The site considered here on Fumarase D, from Pseudomonadota, posed a problem of mixed chemistry. Its helices and N-terminal loop presented nonpolar side chains among charged ones, so an antibody Fv had to cover a greasy surface without stranding charges away from water.

The target sequence was MKFSEQEIKPVWDEVARLIGDSVMQLRHRGEVLSVETLARHLTQRLAESHDIERRILIGAAINMLKDGK

The starting Fv was VH: QVQLQQSGPRLVRPSQTLSLTCAISGDSISRRFFAWSWIRQSPSRGLEWLGRTYYLSRWKNDYAVSVKSRITVNPDTSRNQFTLQLNSVTPEDTALYYCARGYLLRGFIIRGEIYYWGQGTLVTVSS VL: QSALTQPASVSGSPGQSITISCTGTSSDGVDYDSVNWYQQHPDKAPKVLLYEVSRRPSGVSSRFSGSKSGNTASLTISGLQAEDQADYHCSSDTDDSSVVFGGGTKLTVL

In silico complex, binder last:
């Protein structure tokens, strides 16, 4: 399905916030910042999440980090 | 668990409007990332997707070219349901009609149950 | 008429593997990364088996697998069982925001 940039931008903004929050959490803990550590952190958040919209957004963030998509 | 319950008349006369309703329980029709579709099935045509309604940043509709001039799919957020209207029916519109929830975004990892179908409503169009 | 072509029928014996194809054309506007597969038993609504070519929802047996090559997606059922006897449908998204289905395949377990 094809969406305009105006339609999809709020979704990408939410994904960017999820990644940014994980960067800040890793930095607060003094952990190494990498694609792998970010994906691991987001995977832990995914396991803790029960809301389907949030799970979809976290999954999208993990995909972006690993595949760029 | 999400359930889709269909209702509507089973006999419609040619040239009239076919109207069906799909009531949703267990989740909200306004939840993002899902699309609410009507699909029909007949022996001669198999499964045919007719159209959908969905909310991402606003409500939108997509319709199959074959019915685009005659179809309307409307959400009803207050009743948590969506409807099919198909105008100017002919006997070729006789089919088993399903409502369904599908996934709106491609390429995202999907967790949990996301695809649901209603029980089906056989609609006959004849004099 | 279907934009996606499936064989009308296939058959196999218990324990065998079978494959059902879903083929379009090179300029059909179909997104072959979005192929879904559905199982439909008589008098029942379709049930999704696979989405996005090869992804299985929870609760679907690993005996069901999917792949694609060019304009053809394939559903493979390994270790065929009597309850696999059903109709199987493929679908995919198009570049004009529509959905198209294949013509369906009746699987007979001998």
């Amino acid at each position: 399905m094809k969406f305009s940039e105006q339609e999809i931008k709020p979704v990408w903004d939410e994904v960017a916030r999820l990644i940014g929050d994980s960067v800040m959490q890793l930095r607060h803990r003094g952990e190494v910042l990498s694609v792998e550590t970010l994906a691991r952190h987001l995977t832990q958040r995914l396991a803790e999440s029960h809301d389907i919209e949030r799970r979809i957004l976290i999954g999208a963030a993990i995909n972006m980090l690993k595949d760029g998509k | 668990q999400v359930q889709l319950q269909q209702s509507g008349p089973r006999l419609v006369r040619p040239s009239q409007t076919l109207s069906l309703t799909c009531a949703i329980s267990g989740d909200s029709i306004s939840r993002r990332f899902f699309a609410w579709s009507w699909i029909r099935q007949s022996p001669s045509r198999g499964l045919e997707w007719l159209g959908r309604t969905y909310y991402l940043s606003r409500w939108k509709n997509d319709y199959a070219v074959s019915v685009k001039s005659r179809i309307t799919v409307n959400p009803d957020t207050s009743r948590n349901q969506f409807t099919l209207q198909l105008n100017s029916v002919t006997p070729e519109d006789t089919a088993l009609y399903y409502c369904a929830r599908g996934y709106l975004l491609r390429g995202f990892i999907i967790r949990g149950e996301i695809y649901y179908w209603g029980q089906g409503t056989l609609v006959t169009v004849s004099s | 008429q279907s934009a996606l072509t499936q064989p009308a029928s296939v058959s196999g014996s218990p324990g065998q593997s079978i494959t059902i194809s879903c083929t379009g054309t090179s300029s059909d506007g179909v997104d072959y990364d979005s192929v879904n597969w559905y199982q439909q038993h008589p008098d029942k609504a379709p049930k999704v088996l696979l989405y996005e070519v090869s992804r299985r929802p929870s609760g679907v047996s690993s005996r069901f697998s999917g792949s694609k090559s060019g304009n053809t997606a394939s559903l493979t059922i390994s270790g065929l069982q009597a309850e696999d006897q059903a109709d199987y449908h493929c679908s995919s998204d198009t570049d004009d925001s529509s959905v198209v289905f294949g013509g369906g395949t009746k699987l007979t377990v001998l």

All structures were computed, and every effect on binding is therefore a prediction rather than a measurement. Residues are numbered sequentially along each chain, with H: and L: marking the antibody's heavy and light chains and target residues left unprefixed. Each design was compared with the parent, the best design at that point.

Combining H:R32Y with H:R106I was likely a large setback. In the parent, H:Arg32 of CDR-H1 formed salt bridges with Glu14 and Glu53 and a backbone hydrogen bond with Glu53, whereas H:Arg106 of CDR-H3 had no steady partner. The variant could not be placed reliably. Lost charge pairing was a plausible cause, although the two mutations were not separated.

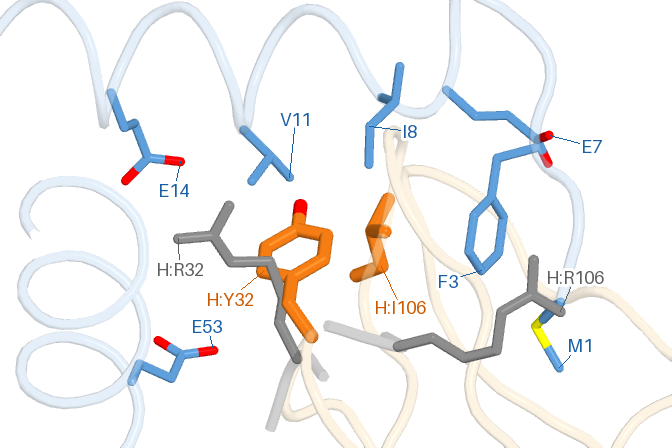
H:R32Y and H:R106I are overlaid on the parent's pose near Phe3, Glu14 and Glu53, with old side chains gray, new ones orange and target residues blue. In every panel, a dashed line is a polar contact in that particular model; only those that persist from model to model count as bonds in the text.

For H:F33N, the computed result was much weaker binding. H:Phe33, also in CDR-H1, had rested against Val11, Glu53, Ile56 and Leu57. A small polar amide presumably could not replace the ring in this largely hydrophobic patch, and no dependable pose emerged.

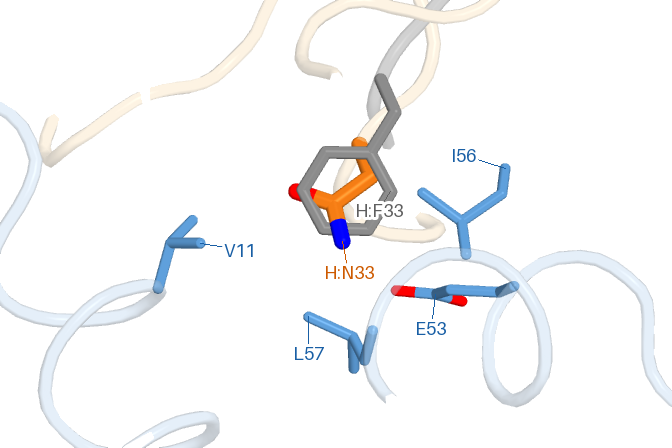
H:F33N is shown with Val11, Glu53, Ile56 and Leu57.

With H:R32N and H:L56M, binding was likely to be poorer. Asparagine removed the charge facing Glu14 and Glu53, while methionine replaced a CDR-H2 leucine that had lain against Phe3 and Glu7. The resulting geometry was uncertain, and either mutation could have contributed.

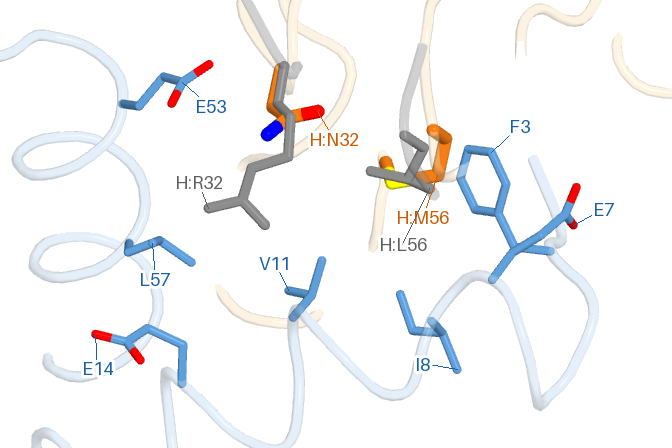
H:R32N and H:L56M are shown with Phe3, Glu7, Glu14 and Glu53.

The H:R32Q design was expected to bind far more weakly than the parent, and it lacked a credible pose. This mutation isolated H:Arg32. Glutamine can donate hydrogen bonds but is shorter and neutral, which suggested that the two glutamates called for arginine's charge and reach.

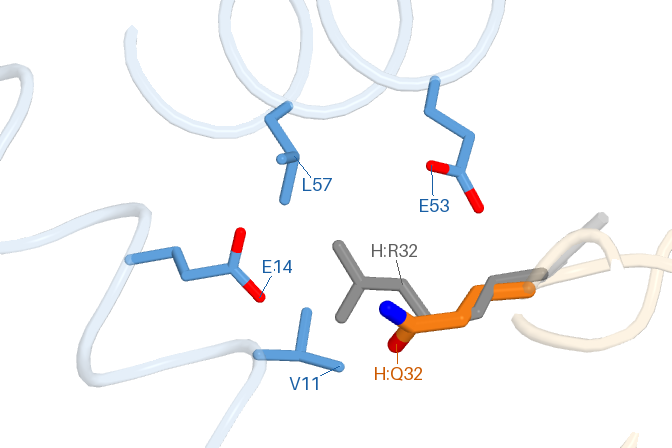
H:R32Q is overlaid on the parent's pose beside Glu14 and Glu53.

Between the parent and the design carrying H:L56N and H:R106F, neither was predicted to bind better. H:Asn56 exchanged leucine's packing for a hydrogen bond to Glu7, and H:Phe106 settled against Phe3, Glu7 and Val11. The pose shifted, so that H:Phe108 reached Val15 and Met64 and the Glu53 salt bridge passed from H:Arg32 to H:Arg31. However, H:Tyr54 left Phe3 and H:Lys60 lost its packing against Glu7. Gains and losses apparently cancelled, and the parent was retained.

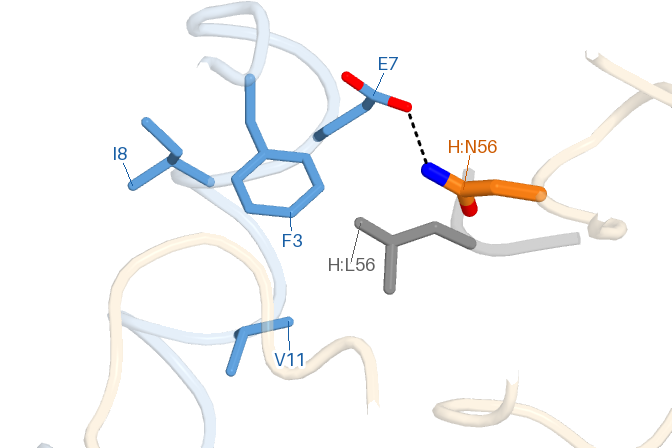
H:L56N is shown with Phe3, Glu7, Ile8 and Val11.

Pairing H:Y103V with H:G107Y in CDR-H3 likely made little difference. Valine gave up only a glancing contact with Ile56. H:Tyr107 preserved glycine's hydrogen bond to Asn63, a backbone interaction that seemed indifferent to the added ring.

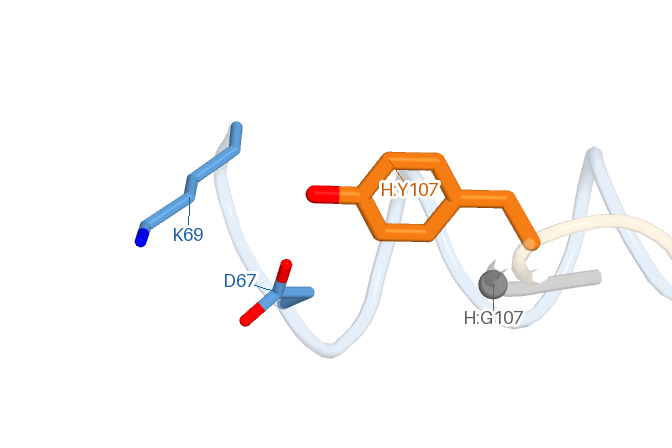
H:G107Y is shown with Asp67 and Lys69.

For H:R106K, computed binding was essentially unaltered. Neither cation engaged the target steadily, and the loss of contact between H:Tyr54 and Met1 carried no evident cost.

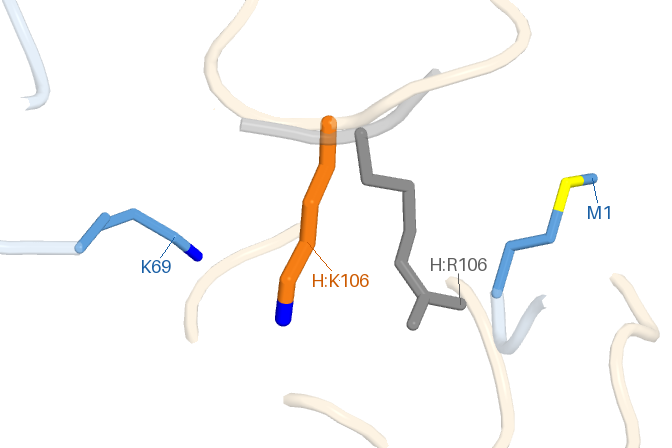
H:R106K is shown with Met1 and Lys69.

With H:F33D and H:R106L, binding was likely to be much poorer, and the complex could not be modelled with confidence. Aspartate put a charge where the ring had met Val11, Ile56 and Leu57, next to the like-charged Glu53. That seemed a likelier cause than replacing the unengaged H:Arg106, though this design alone could not show it.

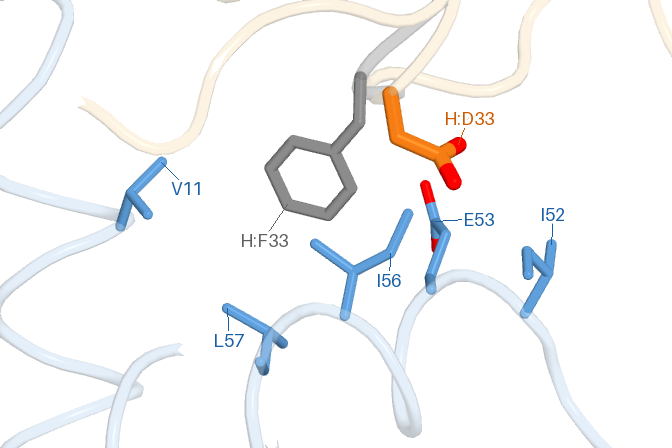
H:F33D is overlaid on the parent's pose among Val11, Glu53, Ile56 and Leu57.

The design combining H:L56V and H:K60N was expected to bind more weakly than the parent. Valine shortened the side chain that met Phe3 and Glu7, and asparagine removed the charge behind H:Lys60's salt bridge to Glu7. Either might have loosened CDR-H2, but no reliable structure was available to examine.

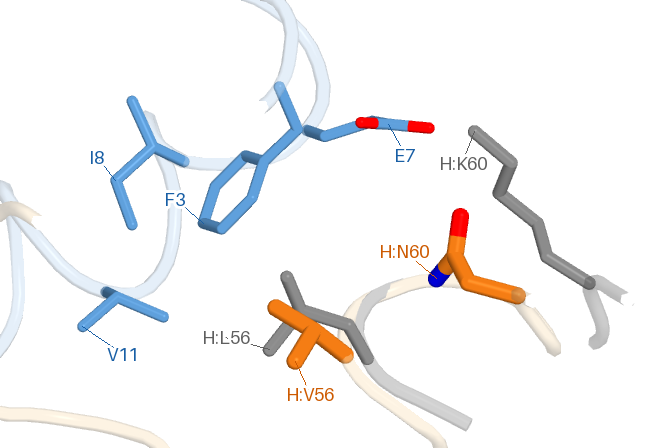
H:L56V and H:K60N are shown with Phe3, Glu7 and Val11.

Between the parent and the H:F33W design, the better predicted binder was the parent. Tryptophan cost less than asparagine had, consistent with a preference for a nonpolar ring, yet it too left the pose unsettled. The indole was probably too large for the space among Val11, Ile56 and Leu57.

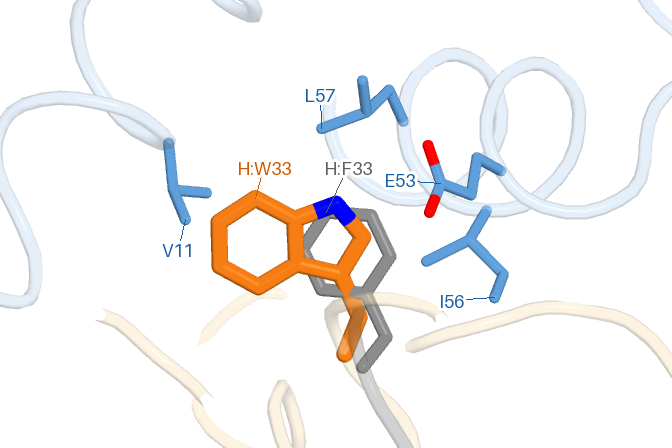
H:F33W is shown with Val11, Glu53, Ile56 and Leu57.

H:F34D was likely a setback. H:Phe34 had covered Ile52 from CDR-H1, and a carboxylate is a poor partner for an aliphatic side chain. This explanation remained an inference, as the variant's placement was uncertain.

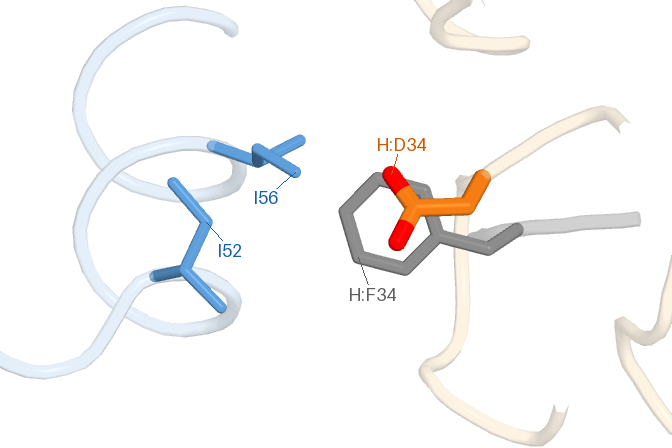
H:F34D is shown with Ile52 and Ile56.

For H:R106L alone, computed binding was about unchanged. Leucine grazed Val11, while H:Leu56 lost contact with Glu7 and H:Phe108 with Val11. This neutrality pointed to H:F33D as the damaging member of the earlier pair.

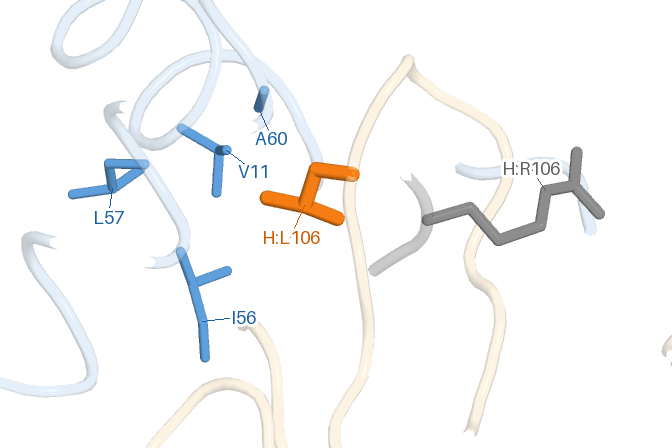
H:R106L is shown near Val11, Ile56 and Ala60, with the parent overlaid on the new pose.

With H:I109L, binding was likely to be comparable. This CDR-H3 residue traded packing against Asn63 for a faint touch on Ile56, and H:Leu56 gained Val11. The exchange appeared even, and the starting Fv remained the parent.

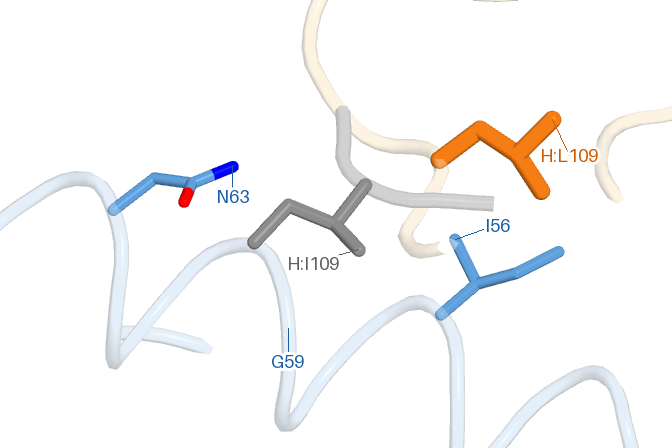
H:I109L is shown with Ile56, Gly59 and Asn63.

The design combining H:R31L and H:G107S was expected to bind more strongly than the parent, and replaced it. In CDR-H1, H:Leu31 kept arginine's packing against Ile52 and Glu53 but surrendered the salt bridge to Asp51. H:Ser107 lost the backbone hydrogen bond to Asn63 and only brushed that residue and Ala60, while H:Leu56 gained Val11. Leucine may have been cheaper to bury beside Ile52, but the contacts did not readily explain the gain, and neither mutation could be credited alone.

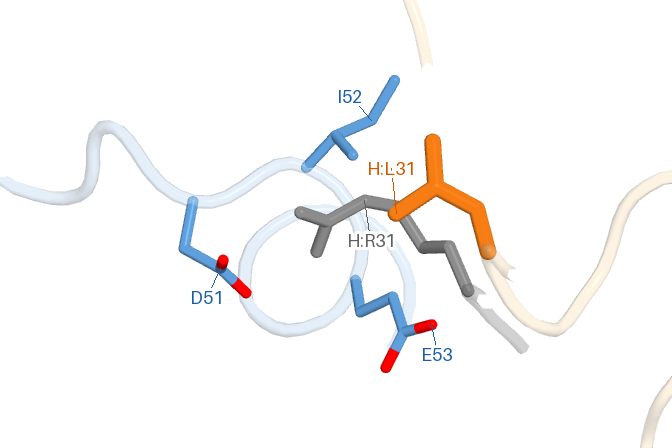
H:R31L is shown with Asp51, Ile52 and Glu53.

Between this new parent and its H:L104Q variant, the better predicted binder was the variant, which was carried forward. Glutamine in CDR-H3 lay against Met1 and Phe3, as leucine had. The new contacts arose elsewhere: H:Ala35 met Met1, H:Arg58 formed a salt bridge with Glu7, and H:Lys60 hydrogen-bonded to the Lys2 backbone. The polar side chain may have let the target's N-terminus seat more closely.

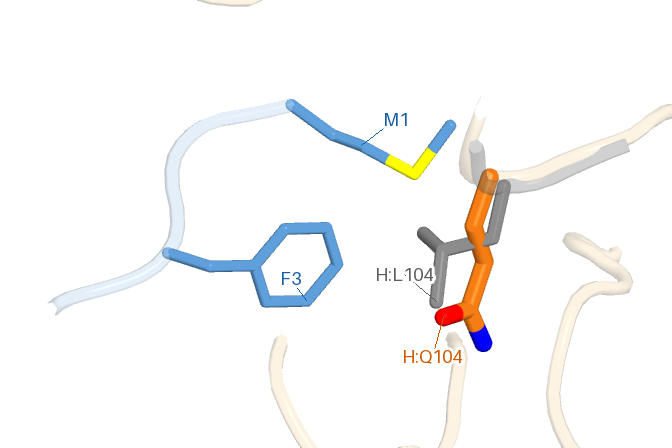
H:L104Q is shown with Met1 and Phe3.

H:R111E was likely an improvement, and this design became the parent. H:Arg111 of CDR-H3 had stood close to the like-charged Arg55. Glutamate made no steady contact, so the benefit probably came from relieving repulsion rather than from forming a salt bridge. The adjacent H:Ile110 also gained packing against Ile52.

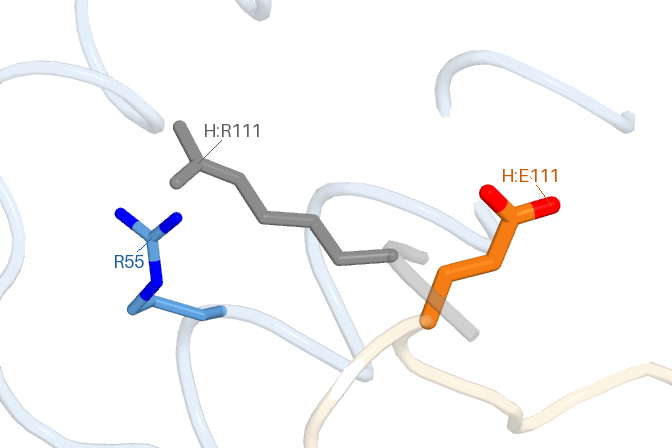
H:R111E is shown with Arg55.

For H:F33D with L:S97M, the computed result was much weaker binding, and the parent was kept. L:Ser97 of CDR-L3 had only skimmed Met1 and Lys2, whereas H:Phe33 had occupied the hydrophobic patch. No trustworthy pose was obtained. Loss of the ring fitted the earlier results, although the light-chain mutation was never examined alone.

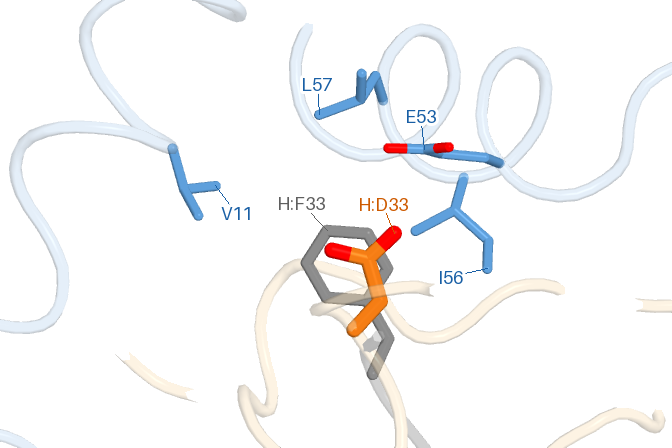
H:F33D is shown with Val11, Glu53, Ile56 and Leu57.

The best design overall carried H:R31L, H:L104Q, H:G107S and H:R111E. It was predicted to bind far better than the starting Fv, through a confidently modelled interface.

Its sequence was VH: QVQLQQSGPRLVRPSQTLSLTCAISGDSISLRFFAWSWIRQSPSRGLEWLGRTYYLSRWKNDYAVSVKSRITVNPDTSRNQFTLQLNSVTPEDTALYYCARGYQLRSFIIEGEIYYWGQGTLVTVSS VL: QSALTQPASVSGSPGQSITISCTGTSSDGVDYDSVNWYQQHPDKAPKVLLYEVSRRPSGVSSRFSGSKSGNTASLTISGLQAEDQADYHCSSDTDDSSVVFGGGTKLTVL

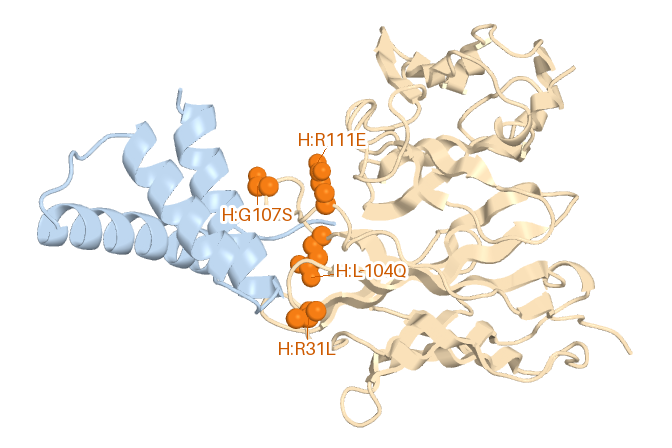
The final complex is shown with the target pale blue, the Fv pale orange and the mutated side chains as orange spheres.

Taken together, the predictions favored an interface carried by the heavy chain and anchored in CDR-H1. There, a long cation, H:Arg32, paired with Glu14 and Glu53, a ring the size of H:Phe33 fitted among Val11, Ile56 and Leu57, and the nonpolar H:Phe34 covered Ile52. In the final model, H:Phe108 and H:Ile110 extended the hydrophobic cover along the helices, though neither was varied, while H:Arg58 and H:Lys60 supplied positive charge to Glu7. The models also preferred glutamine at H:104, glutamate at H:111, and leucine at H:31 together with serine at H:107. Substitutions confined to H:106 or H:109 offered little. The changes they disfavored were neutralizing H:Arg32, making H:Phe33 polar or larger, placing an acid at H:34, and trimming H:Leu56 and H:Lys60 together, and they argued against leaving a positive charge beside the target's Arg55.